Engineer: The site on Ena/VASP-like protein mixes aromatic rings with polar side chains and backbone groups along its strands. How does a helical minibinder cover the greasy parts without leaving the polar ones short of partners?

The target sequence is: IEQSICQARASVMVYDDASKKWVPIKPGQQGFSRINIYHNTANNTFRVVGVKLQDQQVVINYSIVKGLKYNQATPTFHQWRDARQVYGLNFASKEEATTFSNAMMFALNVLSSPDSGGNIFMKCEVNASYYSNSHL

The starting binder is: MSEIQKFIQENSKTPEGQIKIVEFLGKKEGKSKEEVEKIKELLKKAGKNEKLMEEVKIQFGVYLMKEDFDFKEFAEKLEELLEEYQ

Backbone model:
Amino acid sequence: IEQSICQARASVMVYDDASKKWVPIKPGQQGFSRINIYHNTANNTFRVVGVKLQDQQVVINYSIVKGLKYNQATPTFHQWRDARQVYGLNFASKEEATTFSNAMMFALNVLSSPDSGGNIFMKCEVNASYYSNSHL
Amino acid sequence: MSEIQKFIQENSKTPEGQIKIVEFLGKKEGKSKEEVEKIKELLKKAGKNEKLMEEVKIQFGVYLMKEDFDFKEFAEKLEELLEEYQ
């Protein structure tokens, strides 16, 4: 079963290559969502799940992959990409952005571990104050 | 995290750092001096406006995350932003 390792409020955006602008990930889905990172400790996987505060619709359900490049463009706007799109999170506060980015970095560190396929001695740990800069 | 990734991460938040990144990418990708200088001038202009600078950081991140940094397209985006934020 999955455990949430962080919660943060953010607007979920994608970058529209045609217009060169950030747009809501779903049409008509402007506004804040509650974003969790869920950890499945049985298989040591992570996913980003965002639920719109207004109507409780799921607007993002993203499996975090090994090697994902997470960029903290500003203190309140973080972004990443895959082969198809660039995703953005516009956080409600700097504190929430930091909480989320710490959890994301934790997830990425676990996934990059030599034994990331096994969950033998893995602790679920968020290291909020350890690394010096969350600006990837 | 690679040394290039650290360099970009440490420098992308100020106009001066952004200029260093663009110089590095221009050299790496064999861009002309004229292409590189155009973007440097646009970044200097953008750095004078704090609201614009926040948007530039976000847009710069998009271009930096692409496999190839499109100098022409980024220059055009900077010109658009400068006009919008006047």

Analyst: Every structure here is a computational estimate, as is every gain, loss or tie; none is measured. Initially the binder's fourth helix lies across target Y15, W22, F77 and Q79, while its fifth reaches target K20.

Engineer: The first round changes M to Y at position 1, M to D at 65 and K to Y at 77. Binder M1 has no steady contact, M65 rests on target Q79, W80 and R81, and K77 lies against target K20 and hydrogen-bonds to its backbone. What happens?

Analyst: The predicted effect is strongly negative, and the start remains the working design. No reliable pose emerges. Aspartate may be too short and charged to replace methionine's packing, though the other mutations could contribute.

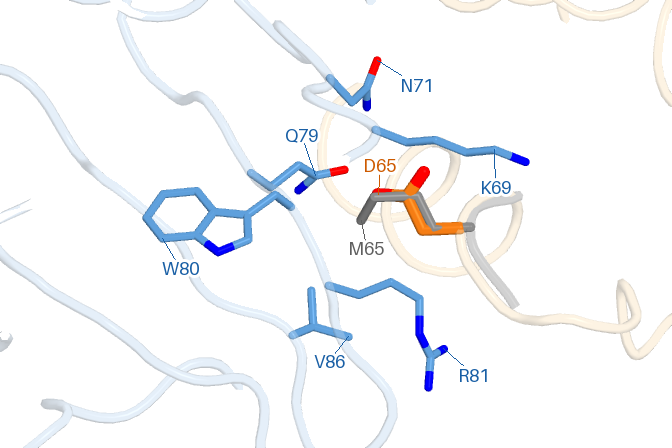
M to D at position 65, overlaid on the earlier pose near Q79, W80 and R81, with the old side chain gray, the new one orange and target residues blue. The close-ups each come from a single predicted structure, whose polar contacts are dashed; a bond that most other predictions lack is treated as absent in the text.

Engineer: What about Y to F at position 63 with M to W at 65? Binder Y63 only grazes target Y15 and K20, while M65 covers Q79 through R81.

Analyst: This pair is expected to hurt badly, so neither is kept. The binder's placement becomes uncertain. Tryptophan is hydrophobic too, but its rigid rings may not fit where a flexible chain does.

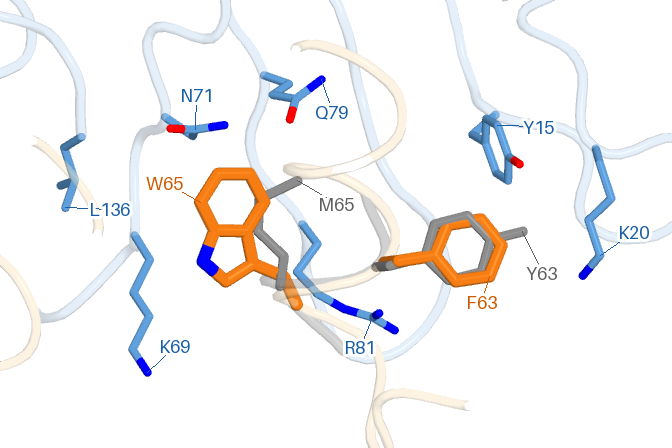
M to W at position 65 and Y to F at 63, overlaid on the earlier pose near target Y15, K20, Q79 and R81.

Engineer: Take K to H at position 13 and Q to W at 59. Binder K13 has no regular partner; Q59 both packs against and hydrogen-bonds to target Y15.

Analyst: The variant scores far below the working design and is dropped. Without a dependable pose I can only suspect that tryptophan is too bulky to preserve the bond to Y15.

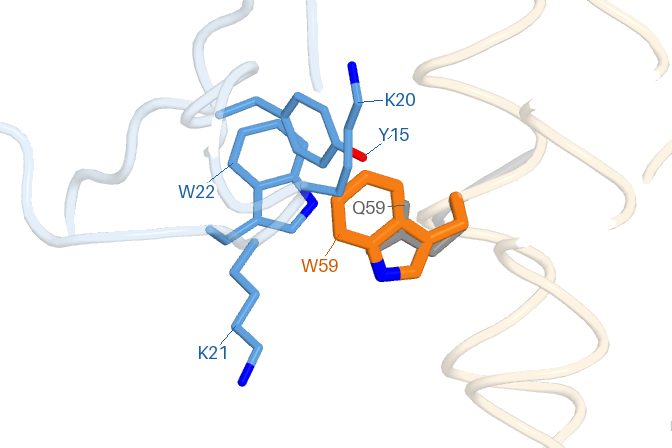
Q to W at position 59, overlaid on the earlier pose beside target Y15, K20, K21 and W22.

Engineer: And K to N at position 13, with K to A at 57, where the lysine leans on target T74?

Analyst: The predicted effect is neutral, and the working design stands. The pose shifts, with binder N13 brushing target Q72 and A73, and A57 brushing A73 and T74. Lysine's packing at 57 seems dispensable in this combination.

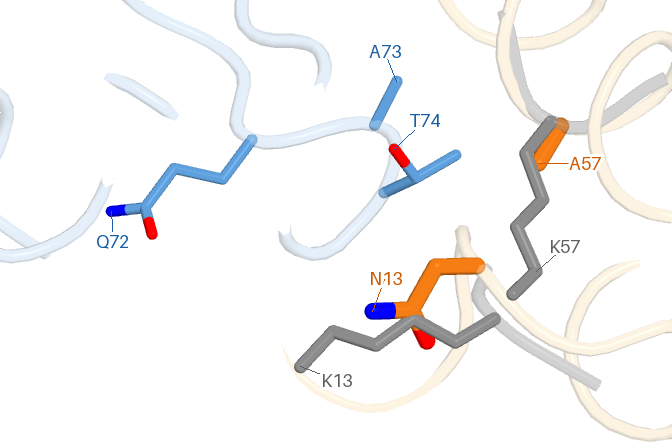
K to N at position 13 and K to A at 57 near target Q72, A73 and T74, with the old binder overlaid on the new pose.

Engineer: Suppose we change M to Y at position 65 and E to Q at 73. The methionine sits on target Q79 through R81, and the glutamate forms a salt bridge with target K20.

Analyst: That is computed to be highly unfavorable and is discarded. No trustworthy pose results. A ring at 65 and the missing charge at 73 are both plausible causes.

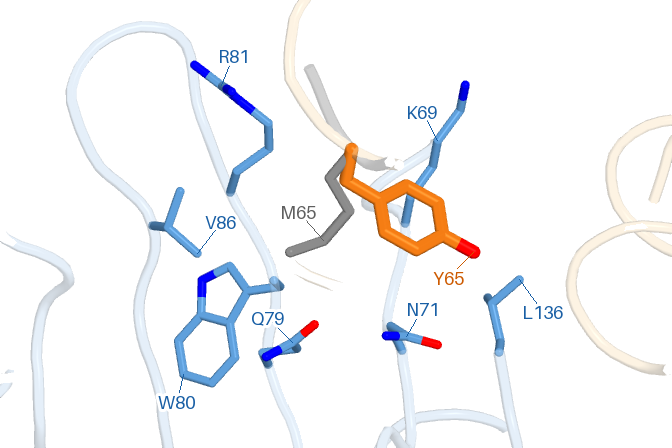
M to Y at position 65, overlaid on the earlier pose near target Q79, W80 and R81.

Engineer: How about S to Q at position 12 and E to D at 73? Binder S12 is a loop residue without steady contact, and E73 pairs with target K20.

Analyst: This is predicted to bind better and becomes the working design. Binder Q12 hydrogen-bonds to target N71 and the backbone of Q72, while D73 keeps the salt bridge. Binder Q9 also gains a bond to N71, K66 no longer sits close to the like-charged K20, and I58 loses its packing on T74. Glutamine probably reaches polar partners that serine cannot, though the pair shares the credit.

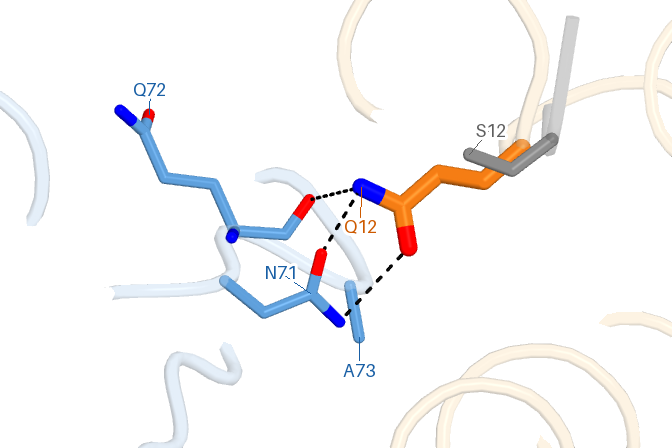
S to Q at position 12 beside target N71, Q72 and A73.

Engineer: Next come I to V at position 58 and Q to H at 59. Binder I58 packs on target W22 and F77, with a backbone hydrogen bond to Q79. Q59 packs on and bonds to target Y15, and now also bonds to the K20 backbone.

Analyst: The predicted effect is strongly positive, and both join the working design. V58 retains those contacts and adds a backbone hydrogen bond to W22. H59 holds Y15 as before but gives up the K20 bond, and binder M65 gains packing on target N71. Perhaps the smaller valine lets the helix settle closer, while histidine offers Y15 a compact polar ring.

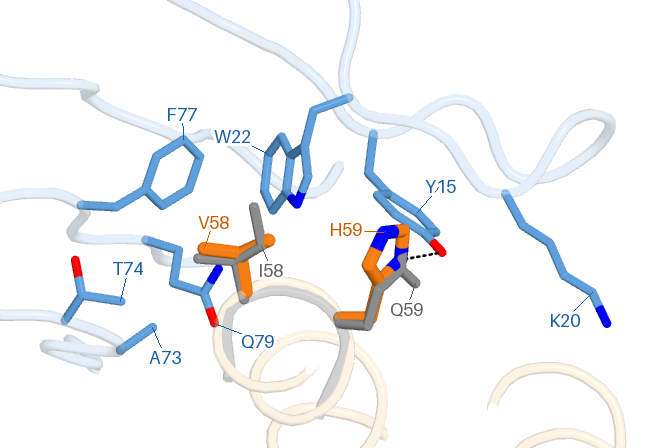
I to V at position 58 and Q to H at 59 among target Y15, W22, F77 and Q79.

Engineer: What follows from P to A at position 15 and D to E at 68? Neither binder residue has a lasting contact.

Analyst: The variant scores about level with the working design, which stays unchanged. Both new residues remain off the interface. Binder Q12 loses its bond to the target Q72 backbone, at no evident cost.

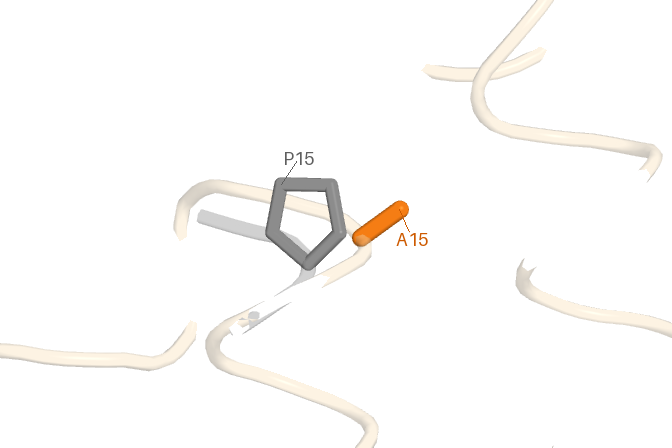
P to A at position 15, with no target residue close enough to draw.

Engineer: Consider Y to D at position 63, M to Q at 65 and K to W at 66. Binder Y63 skims target K20 and K66 skims R81, while M65 packs against N71 and Q79 through R81.

Analyst: The set is predicted to bind much worse and is left behind. The binder adopts a different pose: D63 bonds to target S11 and the G31 backbone, Q65 bonds to the W22 backbone, both rest on P24, and W66 finds no steady partner. Losing methionine's nonpolar packing may undo the original arrangement.

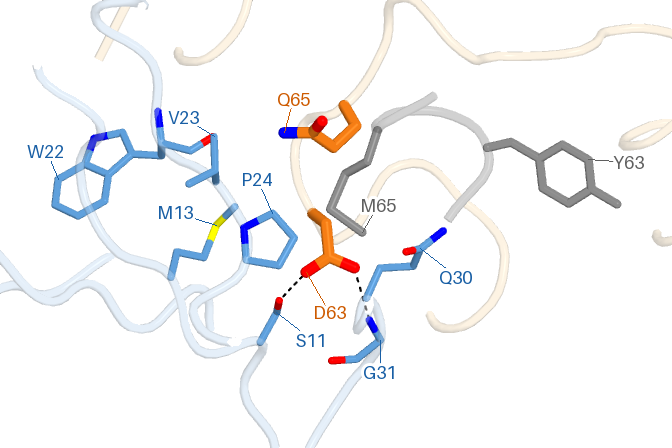
M to Q at position 65 and Y to D at 63 near target S11, W22, P24 and G31, with the old binder overlaid on the new pose.

Engineer: Then V to D at position 58 with M to F at 65? The valine packs on target W22 and F77, and the methionine on N71 and Q79 through R81.

Analyst: They are expected to hurt severely and are not adopted. No convincing pose is found. Burying a carboxylate against aromatic rings is usually costly, and phenylalanine may lack the flexibility needed at 65.

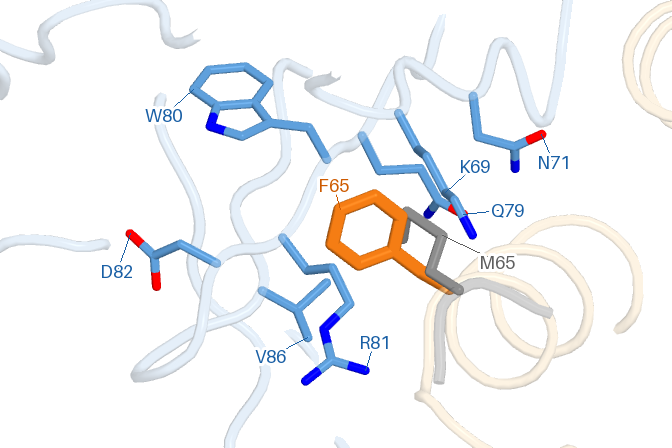
M to F at position 65, overlaid on the earlier pose near target N71, Q79, W80 and R81.

Engineer: This round changes Q to R at position 12 and D to N at 73. Binder Q12 bonds to target N71 and Q72; D73 pairs with target K20.

Analyst: The computed result is very unfavorable, with no secure pose, so the working design holds. Asparagine cannot form the salt bridge, and arginine's side chain cannot accept hydrogen bonds as glutamine's does. Either could matter.

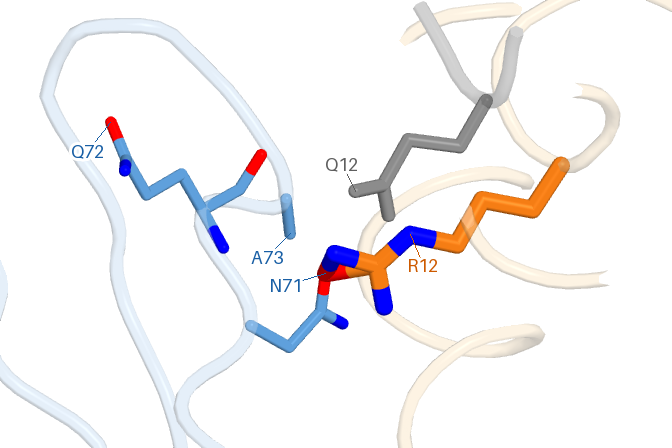
Q to R at position 12 near target N71, Q72 and A73.

Engineer: What of Q to E at position 12 and V to A at 58? The glutamine bonds to target N71 and Q72, and the valine covers W22 and F77.

Analyst: These score far below the working design and are set aside. E12 keeps only the N71 bond, as fits a side chain that cannot donate to a backbone carbonyl. A58 retains its backbone bonds and touches F77, but seems too small to pack on W22. Binder K13 also loses packing on target T74, and M65 on N71.

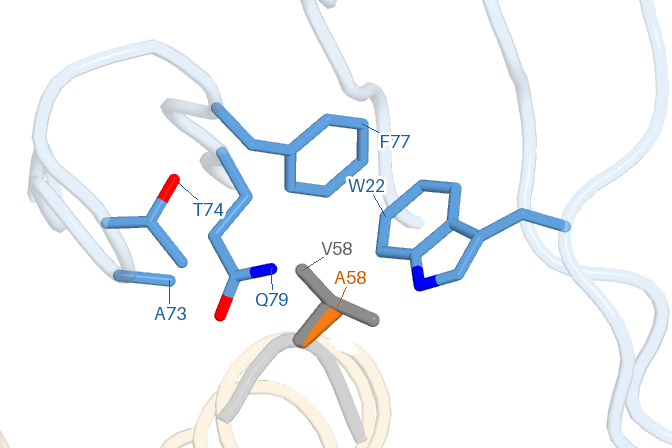
V to A at position 58 near target W22, F77 and Q79.

Engineer: Now Q to W at position 12, K to E at 57 and G to L at 61. Binder Q12 bonds to target N71 and Q72, K57 rests on T74, and G61 lightly touches N71 and Q79.

Analyst: The predicted effect is heavily negative, and none is retained. The pose is too uncertain to interpret. Tryptophan may disrupt the amide's bonds, and leucine may crowd a gap that glycine leaves open.

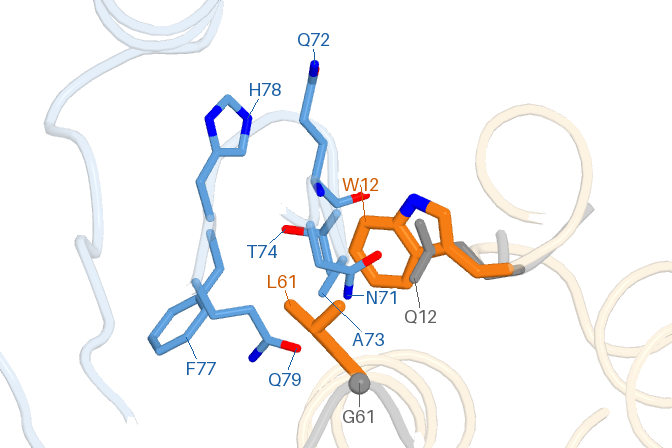
Q to W at position 12 and G to L at 61, overlaid on the earlier pose near target N71, Q72 and Q79.

Engineer: How do Q to Y at position 5, P to A at 15 and L to I at 64 fare? Binder Q5 just reaches target K69, and the others have no stable contact.

Analyst: They are computed to be favorable, and all enter the working design. Binder Y5 packs on target Y70 and hydrogen-bonds to its backbone, A15 stays clear, and I64 grazes target N71. Tyrosine is the likeliest contributor, supplying both a ring and a hydroxyl, though it is not tested alone.

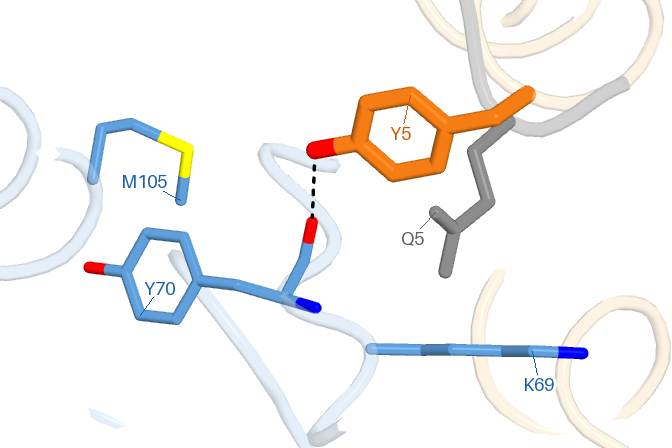
Q to Y at position 5 near target K69, Y70 and M105.

Engineer: Take Y to Q at position 5, Q to A at 12 and E to K at 29. Binder Y5 engages target Y70, Q12 bonds to N71 and Q72, and E29 has no steady partner.

Analyst: That combination is expected to hurt greatly and is rejected. The pose shifts, and none of the new residues holds a contact. Binder Q9 loses its bonds to N71 and Q72, and K13 its packing on A73. A new salt bridge from binder K66 to target D17 apparently cannot compensate.

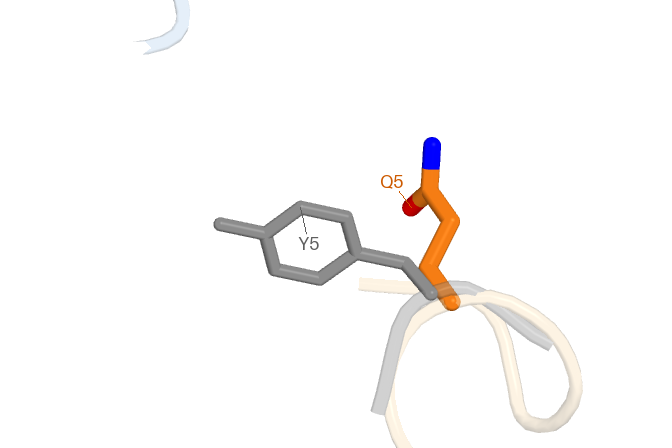
Y to Q at position 5, with the old binder overlaid on the new pose and no target residue near enough to draw.

Engineer: And Q to E at position 9, E to D at 76 and K to Y at 77? Binder Q9 bonds to target N71 and the Q72 backbone, E76 has no regular contact, and K77 packs on target K20 and bonds to its backbone.

Analyst: The variant is predicted to bind far worse, so nothing carries over. E9 merely brushes Q72, D76 stays clear, and Y77 keeps the packing without the bond. Binder H59 also trades its bond to target Y15 for one to the K20 backbone. The loss of hydrogen bonds at both ends of the interface probably explains the drop.

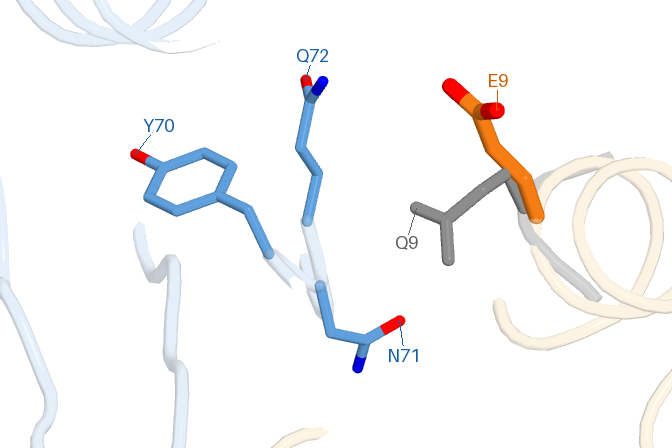
Q to E at position 9 beside target Y70, N71 and Q72.

Engineer: What about I to V at position 8, Q to R at 9 and H to W at 59? Binder I8 grazes target N71, Q9 bonds to N71 and Q72, and H59 packs on and bonds to Y15.

Analyst: It scores far below the working design, which is retained. In a shifted pose, V8 and R9 lose contact, and W59 spreads over target Y15, K20, K21 and W22 without the Y15 bond. Binder M65 gains a backbone bond to target R81 and K66 pairs with D17, but Q12 and K13 release the Q72 backbone. Broader packing seems a poor exchange for those polar contacts.

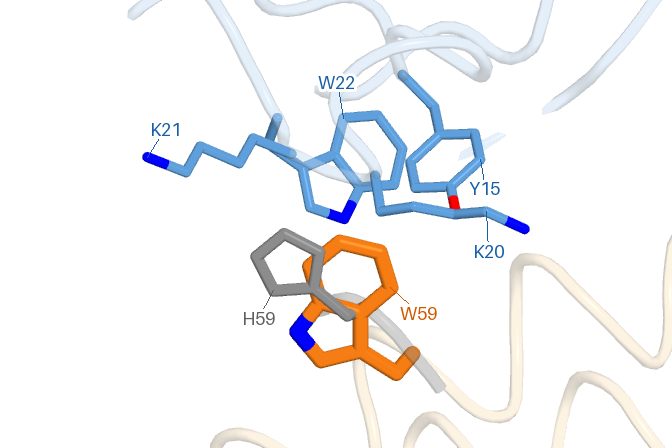
H to W at position 59 beside target Y15, K20, K21 and W22.

Engineer: Which design is best overall?

Analyst: The working design, which carries Y5, Q12, A15, V58, H59, I64 and D73. It is predicted to bind far better than the start, with a confidently modelled interface.

Its sequence is: MSEIYKFIQENQKTAEGQIKIVEFLGKKEGKSKEEVEKIKELLKKAGKNEKLMEEVKVHFGVYIMKEDFDFKDFAEKLEELLEEYQ

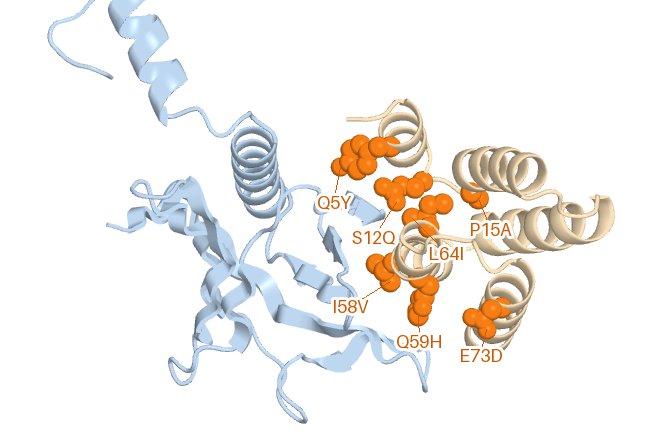
The whole final complex, with the target pale blue, the binder pale orange and side chains that differ from the start as orange spheres.

Engineer: So what does this target want from a binder?

Analyst: The predictions favor a closely fitted hydrophobic center: valine at binder position 58 against target W22 and F77, valine at 62 against Y15, W22 and V86, and flexible methionine at 65 over Q79 through R81. Beside it, position 59 suits a compact hydrogen-bonding residue, such as histidine, facing target Y15.

On one flank they favor glutamines at binder positions 9 and 12 for target N71 and the Q72 backbone, supported by lysine at 13 and by tyrosine at 5 against target Y70. On the other, an acid at 73 and lysine at 77 hold target K20.

They disfavor aromatic or polar replacements at 65, alanine or aspartate at 58, tryptophan at 59, charged residues at 9 or 12, and a neutral amide at 73. Since mutations always come in groups here, each single-position preference remains an inference.